The target is a carrier domain-containing protein from Pectobacteriaceae.

Target sequence: MADIINDLITIITSELESLGLDEHRINLVLSGRELYGFSGILDSVKLVELIAGLNDRIEKITGKNIDLFERMDNEFFGNFSNINALSHYLAESIQHAPL

Starting nanobody (VHH), numbered sequentially along the chain: EVQLVESGGGVVQPGGSLRLSCAASGFDFSDYAMYWYRQAAGIERELIASISDDGTTFYVDSVKGRFTISRDNSENTMYLQMNSLRAEDTGLYYCARAAIAGIYEPGAGPRGSDYWGQGTLVTVSS

Predicted structure:
Amino acid sequence: MADIINDLITIITSELESLGLDEHRINLVLSGRELYGFSGILDSVKLVELIAGLNDRIEKITGKNIDLFERMDNEFFGNFSNINALSHYLAESIQHAPL
Amino acid sequence: EVQLVESGGGVVQPGGSLRLSCAASGFDFSDYAMYWYRQAAGIERELIASISDDGTTFYVDSVKGRFTISRDNSENTMYLQMNSLRAEDTGLYYCARAAIAGIYEPGAGPRGSDYWGQGTLVTVSS
């Protein structure tokens, strides 16, 4: 159980690195810095890029058709407020995705 | 630190048998699917067999019926029994761990995973 969340945090940080975040900013996120929101480290362009990259990578890892863009409303963006919220959202998305 | 160490490679004649081992440490082995890959000279690594955390197995057609993948969770070790070996089985054999606990993609291999062993050489030669 905890292994899944830790594995997803590793995947999220790898995607953040691919978006150009340096080690200092990644450490801030791991320490609780907001990802997206008023004080977020990502703007809306980087957030969309993060969602797209995570969607592609998780789909390749799991073989499941996961569409993270399907429900882009205000409640959706709350799942991206911090890395822990995002990791739990991804875990739930993987568990409930159609085969 | 995740570590995977292959062993059991060697030189064997066509029709012979070998048993490879992959010793795992640094993670909860029982929670992860595991994979065997091989790489012949001049060719990309190819998946040959996989096993889920609960023991479900997959084999590519070229090894089906000749190779058997297994795991012993109490020893944190995965095995590959290779029978009826052929010259085309010659190559470096790598074990790999799934990227996410509890997730098993039998034929896709370790997409997005950096968790590989260093390989053990198998040479099938007369």

All structures and outcomes here come from computed predictions of interface quality, and none has been checked by experiment.

## Step 1: Tyr32His/Tyr115Trp

In the starting design, the first parent, CDR1 residue Tyr32 rests against target Asp7 and hydrogen-bonds to it, while Tyr115 in CDR3 grazes target Thr10. The predicted effect of replacing both is strongly negative. No reliable complex emerges, and the parent stays. The shorter histidine may fail to reach Asp7, but either substitution could be responsible.

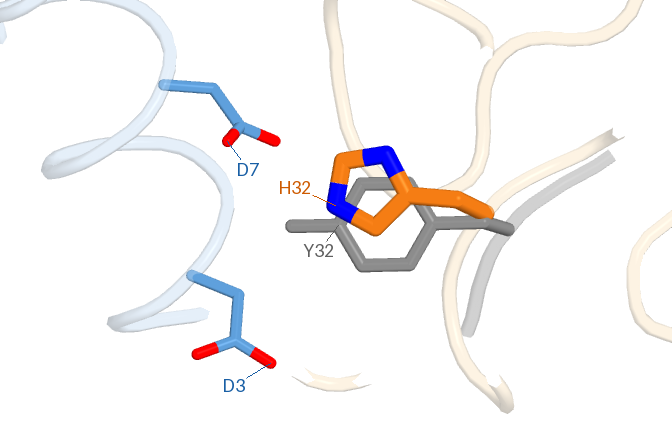
Tyr32His near target Asp3 and Asp7, with the old side chain gray, the new one orange and target residues blue. In every panel, a dashed line is a polar contact in that particular model; some don't hold up in repeat predictions, and the text doesn't count them.

## Step 2: Tyr32Asp

The tyrosine that contacts target Asp7 now changes alone. Again the predicted effect is strongly negative, with no dependable binding geometry. Aspartate removes the ring and its hydroxyl donor, and probably repels the target's Asp3 and Asp7.

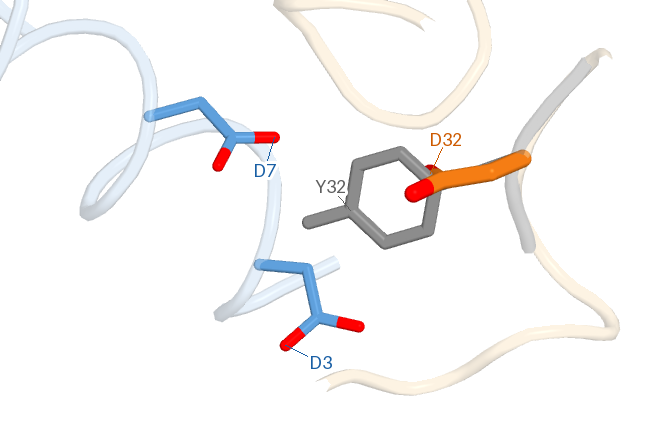
Tyr32Asp overlaid on the parent's pose, beside target Asp3 and Asp7.

## Step 3: Arg97Tyr

Arg97, in CDR3, forms a salt bridge with the same target Asp7. Tyrosine here has a large negative predicted effect and leaves the nanobody's placement uncertain. Although tyrosine can donate a hydrogen bond, this carboxylate seems to need arginine's positive charge or flexible reach.

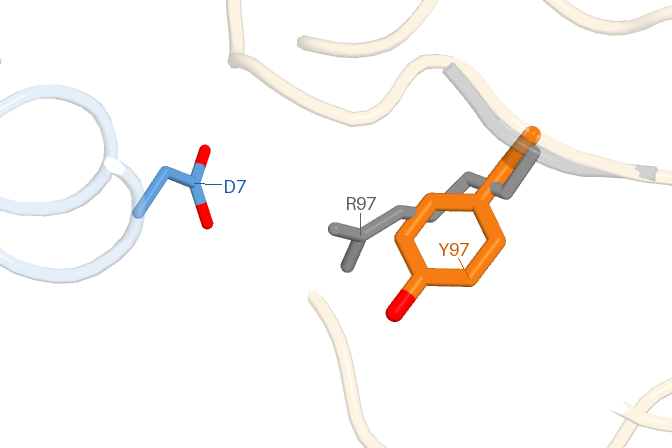
Arg97Tyr on the parent's pose, with target Asp7.

## Step 4: Ala101Asn/Glu105Ser

In CDR3, Ala101 lies against target Asp3 and hydrogen-bonds through its backbone to Asp7, while Glu105 touches target Thr62. The pair is strongly negative in prediction and yields no convincing complex. Asparagine might crowd the backbone's close approach to Asp7, though the serine's share is unknown.

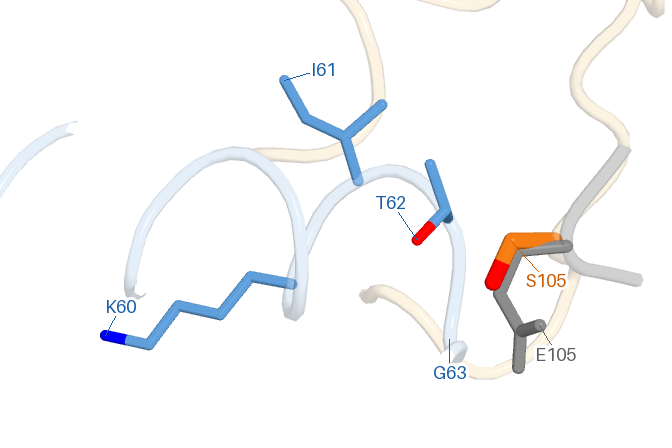
Glu105Ser on the parent's pose, with target Lys60, Ile61, Thr62 and Gly63.

## Step 5: Ile103Ser

Ile103 of CDR3 leans on target Thr62. With serine in its place, the predicted effect is sharply negative and the binding mode is unresolved. A small polar side chain probably cannot supply isoleucine's nonpolar contact.

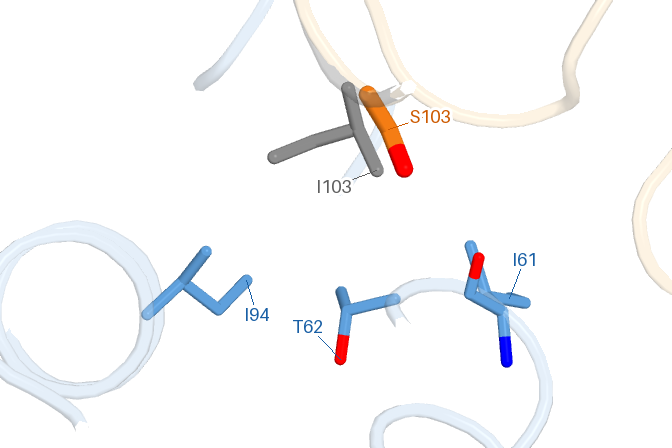
Ile103Ser on the parent's pose, near target Ile61, Thr62 and Ile94.

## Step 6: Ile103Trp

The same isoleucine beside target Thr62 becomes a large aromatic residue. This too has a strongly negative predicted effect, without a trustworthy pose. Taken with the serine result, it suggests that size and shape matter here as well as hydrophobicity.

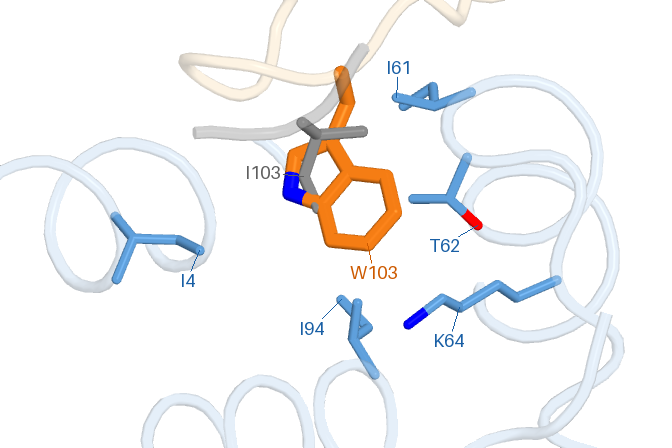
Ile103Trp among target Ile4, Ile61, Thr62, Lys64 and Ile94.

## Step 7: Tyr32Trp/Arg97Ser

Both binder side chains that hold target Asp7 change together. The predicted effect is heavily negative, and no contacts can be assigned reliably. Serine cannot form a salt bridge and tryptophan positions its donor differently from tyrosine, so Asp7 may lose both partners. The starting design is still the parent.

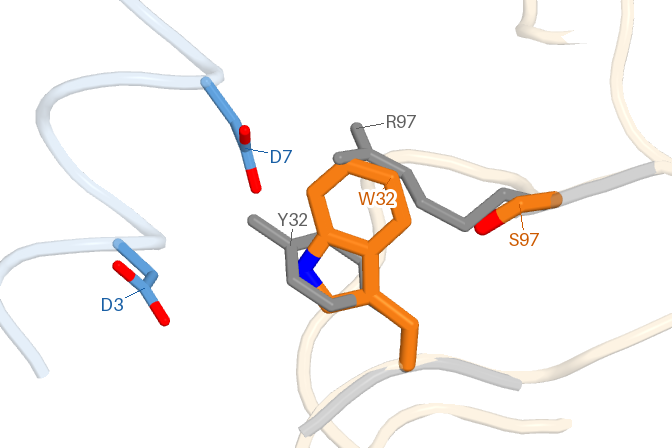
Tyr32Trp/Arg97Ser on the parent's pose, with target Asp3 and Asp7.

## Step 8: Asp31Ser/Ser113Asp

Asp31 in CDR1 sits near the like charge of target Asp3, and Ser113 in CDR3 has no consistent partner. The predicted effect is positive, and this variant becomes the parent.

Ser31 hydrogen-bonds to Asp3, while Asp113 forms a salt bridge with target Arg57 and touches target Ile61. Elsewhere, binder Arg111 gains a hydrogen bond to the Ile61 backbone, and binder Ile100 loses contact with target Asp7. Relieving a repulsion and adding a charge pair could each help, but this step cannot separate them.

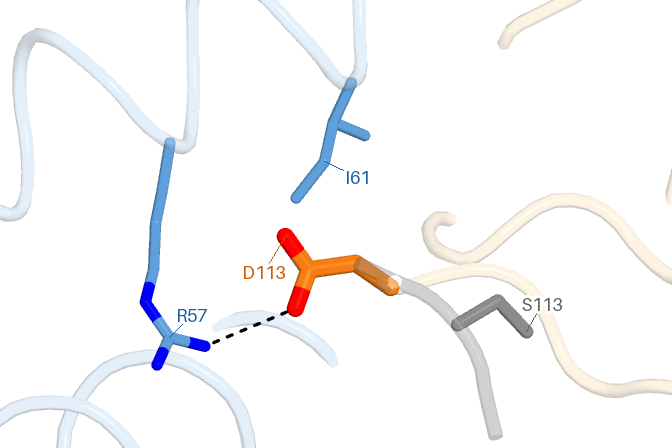
Ser113Asp with target Arg57 and Ile61.

## Step 9: Ile100Thr/Arg111Pro

In CDR3, Ile100 nestles against target Ile4, Ile11 and Ile61, while Arg111 touches Ile61 and bonds to its backbone. A strongly negative predicted effect follows, with no credible pose. Threonine brings a hydroxyl to a hydrophobic patch, and proline removes arginine's donors while constraining the loop; either could disrupt the fit.

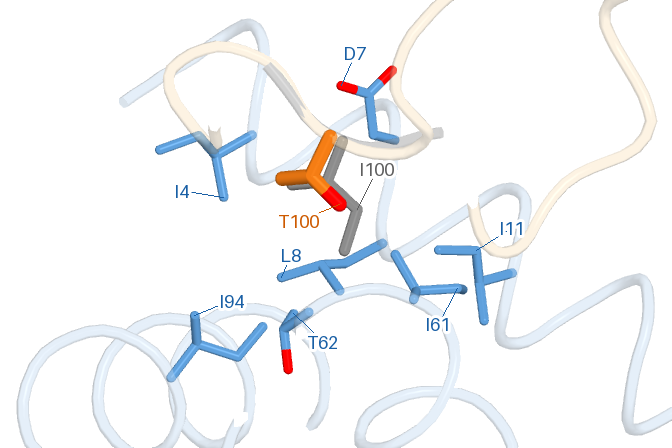
Ile100Thr on the parent's pose, with target residues including Ile4, Ile11 and Ile61.

## Step 10: Arg97Ser/Arg111Phe

These substitutions replace the arginines that engage target Asp7 and the target Ile61 backbone, respectively. Their predicted effect is strongly negative, and the complex is poorly defined. Losing the Asp7 salt bridge is a plausible cause, consistent with step 3, although Phe111 may contribute.

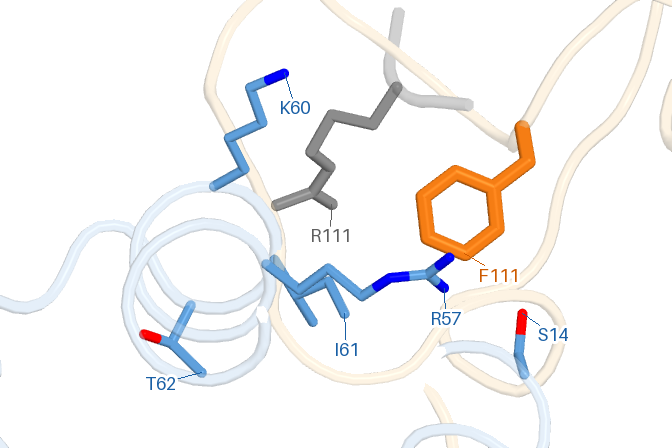
Arg111Phe on the parent's pose, near target Ser14, Arg57, Lys60, Ile61 and Thr62.

## Step 11: Glu105Asn

In the current parent, Glu105 only brushes target Thr62 and Gly63. Asparagine has a positive predicted effect and is carried forward.

Asn105 hydrogen-bonds to the backbone of target Lys60 and settles against Thr62. An amide can donate to a backbone carbonyl, which a carboxylate cannot, and this may explain the gain.

Other contacts shift too. Binder Ile100 regains target Asp7, Ile103 reaches target Ile61, and Asp113 trades its Ile61 contact for a hydrogen bond to target Ser14. The hydrogen bonds from binder Ser31 and Arg111 disappear.

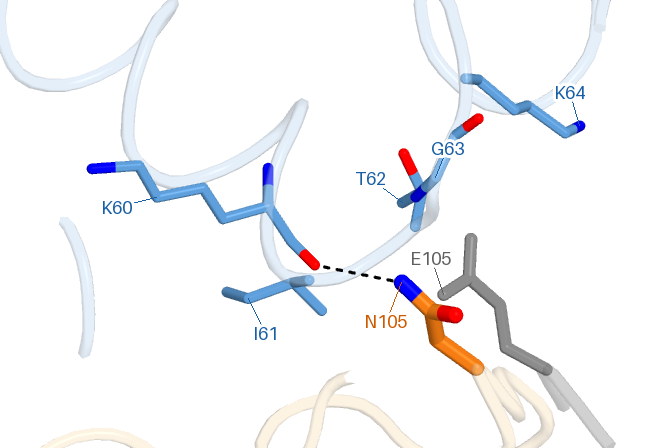
Glu105Asn beside the target stretch from Lys60 to Lys64.

## Step 12: Ile100Val/Asn105Ile

Binder Ile100 now contacts target Ile4, Asp7, Ile11 and Ile61, and Asn105 engages target Lys60 and Thr62. Changing both is strongly negative in prediction, giving no reliable arrangement. Valine may underfill the hydrophobic patch, and isoleucine's side chain cannot make asparagine's hydrogen bond. Either loss could dominate.

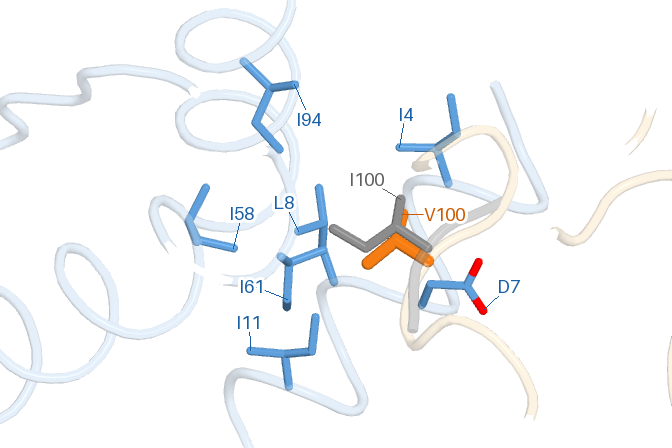
Ile100Val on the parent's pose, with target residues including Ile4, Asp7, Ile11 and Ile61.

## Step 13: Asp53Glu/Ile100Tyr

Asp53 in CDR2 makes no lasting target contact, whereas Ile100 sits among the target's isoleucines. The predicted effect is steeply negative, and the nanobody cannot be placed with confidence. Tyrosine's bulk and polar tip are the likelier cause, though that substitution is not tested alone.

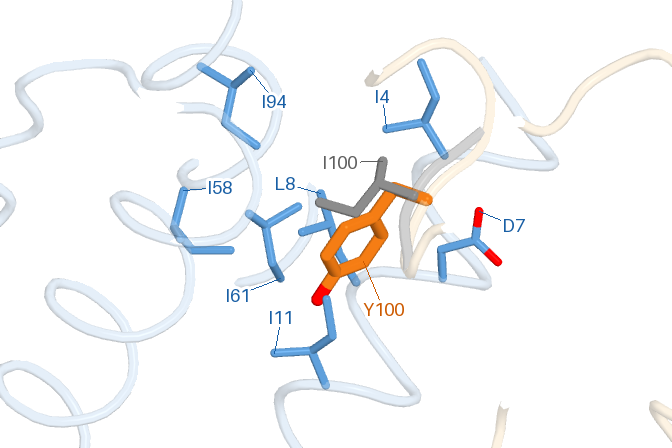
Ile100Tyr on the parent's pose, with target residues including Ile4, Leu8, Ile11 and Ile61.

## Step 14: Ala99Gly/Asp113Ile

In CDR3, Ala99 rests on target Ile61, and Asp113 pairs with target Ser14 and Arg57. The predicted effect is strongly negative, so the parent from step 11 stays.

Gly99 only skims target Asp7, Ile11 and Ile61, and Ile113 finds no stable partner. Binder Ile100 also loses Asp7, and binder Ile103 loses Ile61. Removing alanine's methyl group may loosen the loop, and the lost polar contacts at 113 may add to the cost.

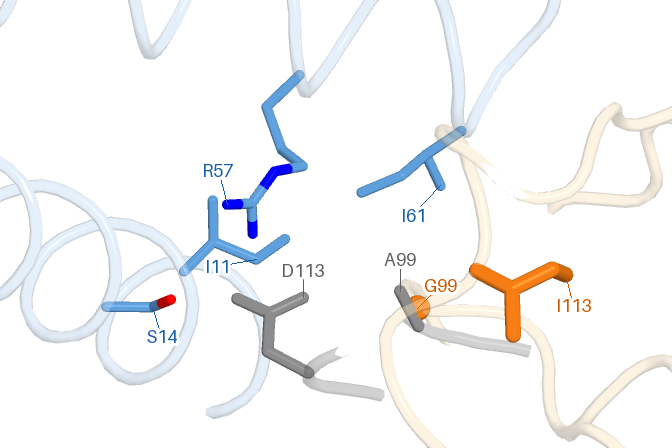
Ala99Gly/Asp113Ile with target Ile11, Ser14, Arg57 and Ile61.

## Step 15: Ser31Tyr/Tyr32Phe

Binder Ser31 lightly touches target Asp3, and Tyr32 still lies against and bonds to target Asp7. A large negative predicted effect results, with no well-defined complex. Phenylalanine keeps the ring but lacks the hydroxyl, which suggests that the hydrogen bond matters, although crowding by Tyr31 is also possible.

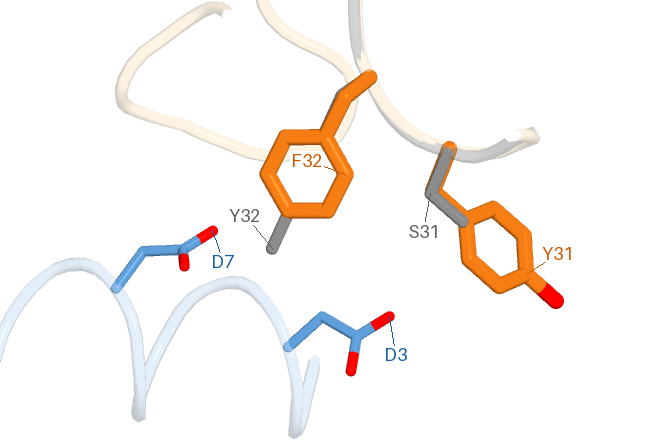
Ser31Tyr/Tyr32Phe on the parent's pose, with target Asp3 and Asp7.

## Step 16: Phe58Glu/Asp113Phe

Phe58 in CDR2 has no persistent target contact, while Asp113 hydrogen-bonds to target Ser14 and forms a salt bridge with target Arg57. The predicted effect is positive, and both substitutions are kept.

Glu58 has no regular partner either, and Phe113 merely grazes Arg57. Binder Asn105 gains a hydrogen bond to the target Ile61 backbone, the backbone of binder Arg111 bonds to Arg57, and Ile100 loses target Ile4 and Asp7. CDR3 may have settled differently, but the contacts do not clearly explain the gain.

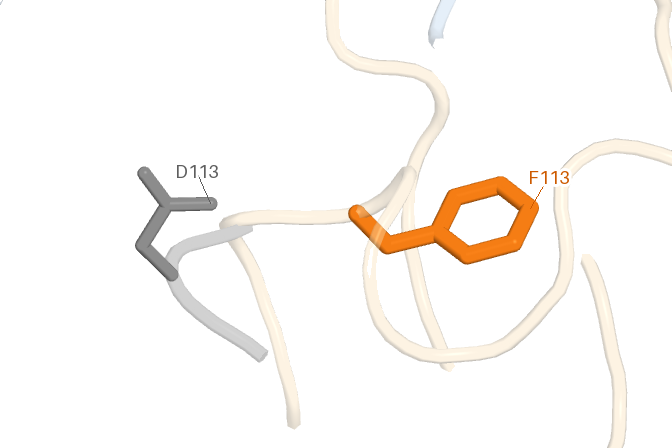
Asp113Phe with the old binder overlaid on the new pose, and no target residue close enough to draw.

## The best design

The best design carries Asp31Ser/Phe58Glu/Glu105Asn/Ser113Phe, and the combined predicted effect relative to the start is strongly positive. In its confidently modelled interface, binder Asp114 forms a salt bridge with target Arg57.

Final sequence: EVQLVESGGGVVQPGGSLRLSCAASGFDFSSYAMYWYRQAAGIERELIASISDDGTTEYVDSVKGRFTISRDNSENTMYLQMNSLRAEDTGLYYCARAAIAGIYNPGAGPRGFDYWGQGTLVTVSS

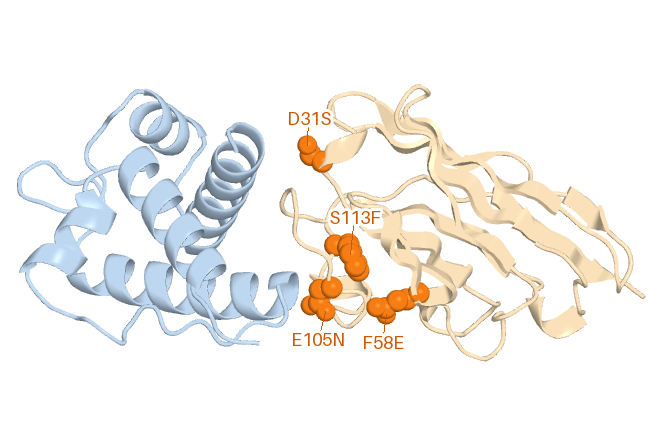
The final complex, with the target pale blue, the binder pale orange and side chains that differ from the start as orange spheres.

## What the predictions favor

The predictions favor surrounding target Asp7 with a tyrosine hydroxyl at binder position 32, an arginine at 97 and the backbone of a small residue at 101. Next to these, binder Ala99, Ile100 and Ile103 supply closely fitted aliphatic contacts to target Ile11, Ile61 and Thr62. The evidence is clearest at 32, 97 and 103, which are changed singly.

At the edges, a neutral amide at 105 suits the target backbone around Lys60 and Ile61, and a small uncharged residue at 31 appears to suit target Asp3. Position 113 need not be acidic, at least alongside binder Glu58. The predictions argue against removing Asp7's partners, placing negative charge beside it, and making the aliphatic contacts smaller, bulkier or more polar.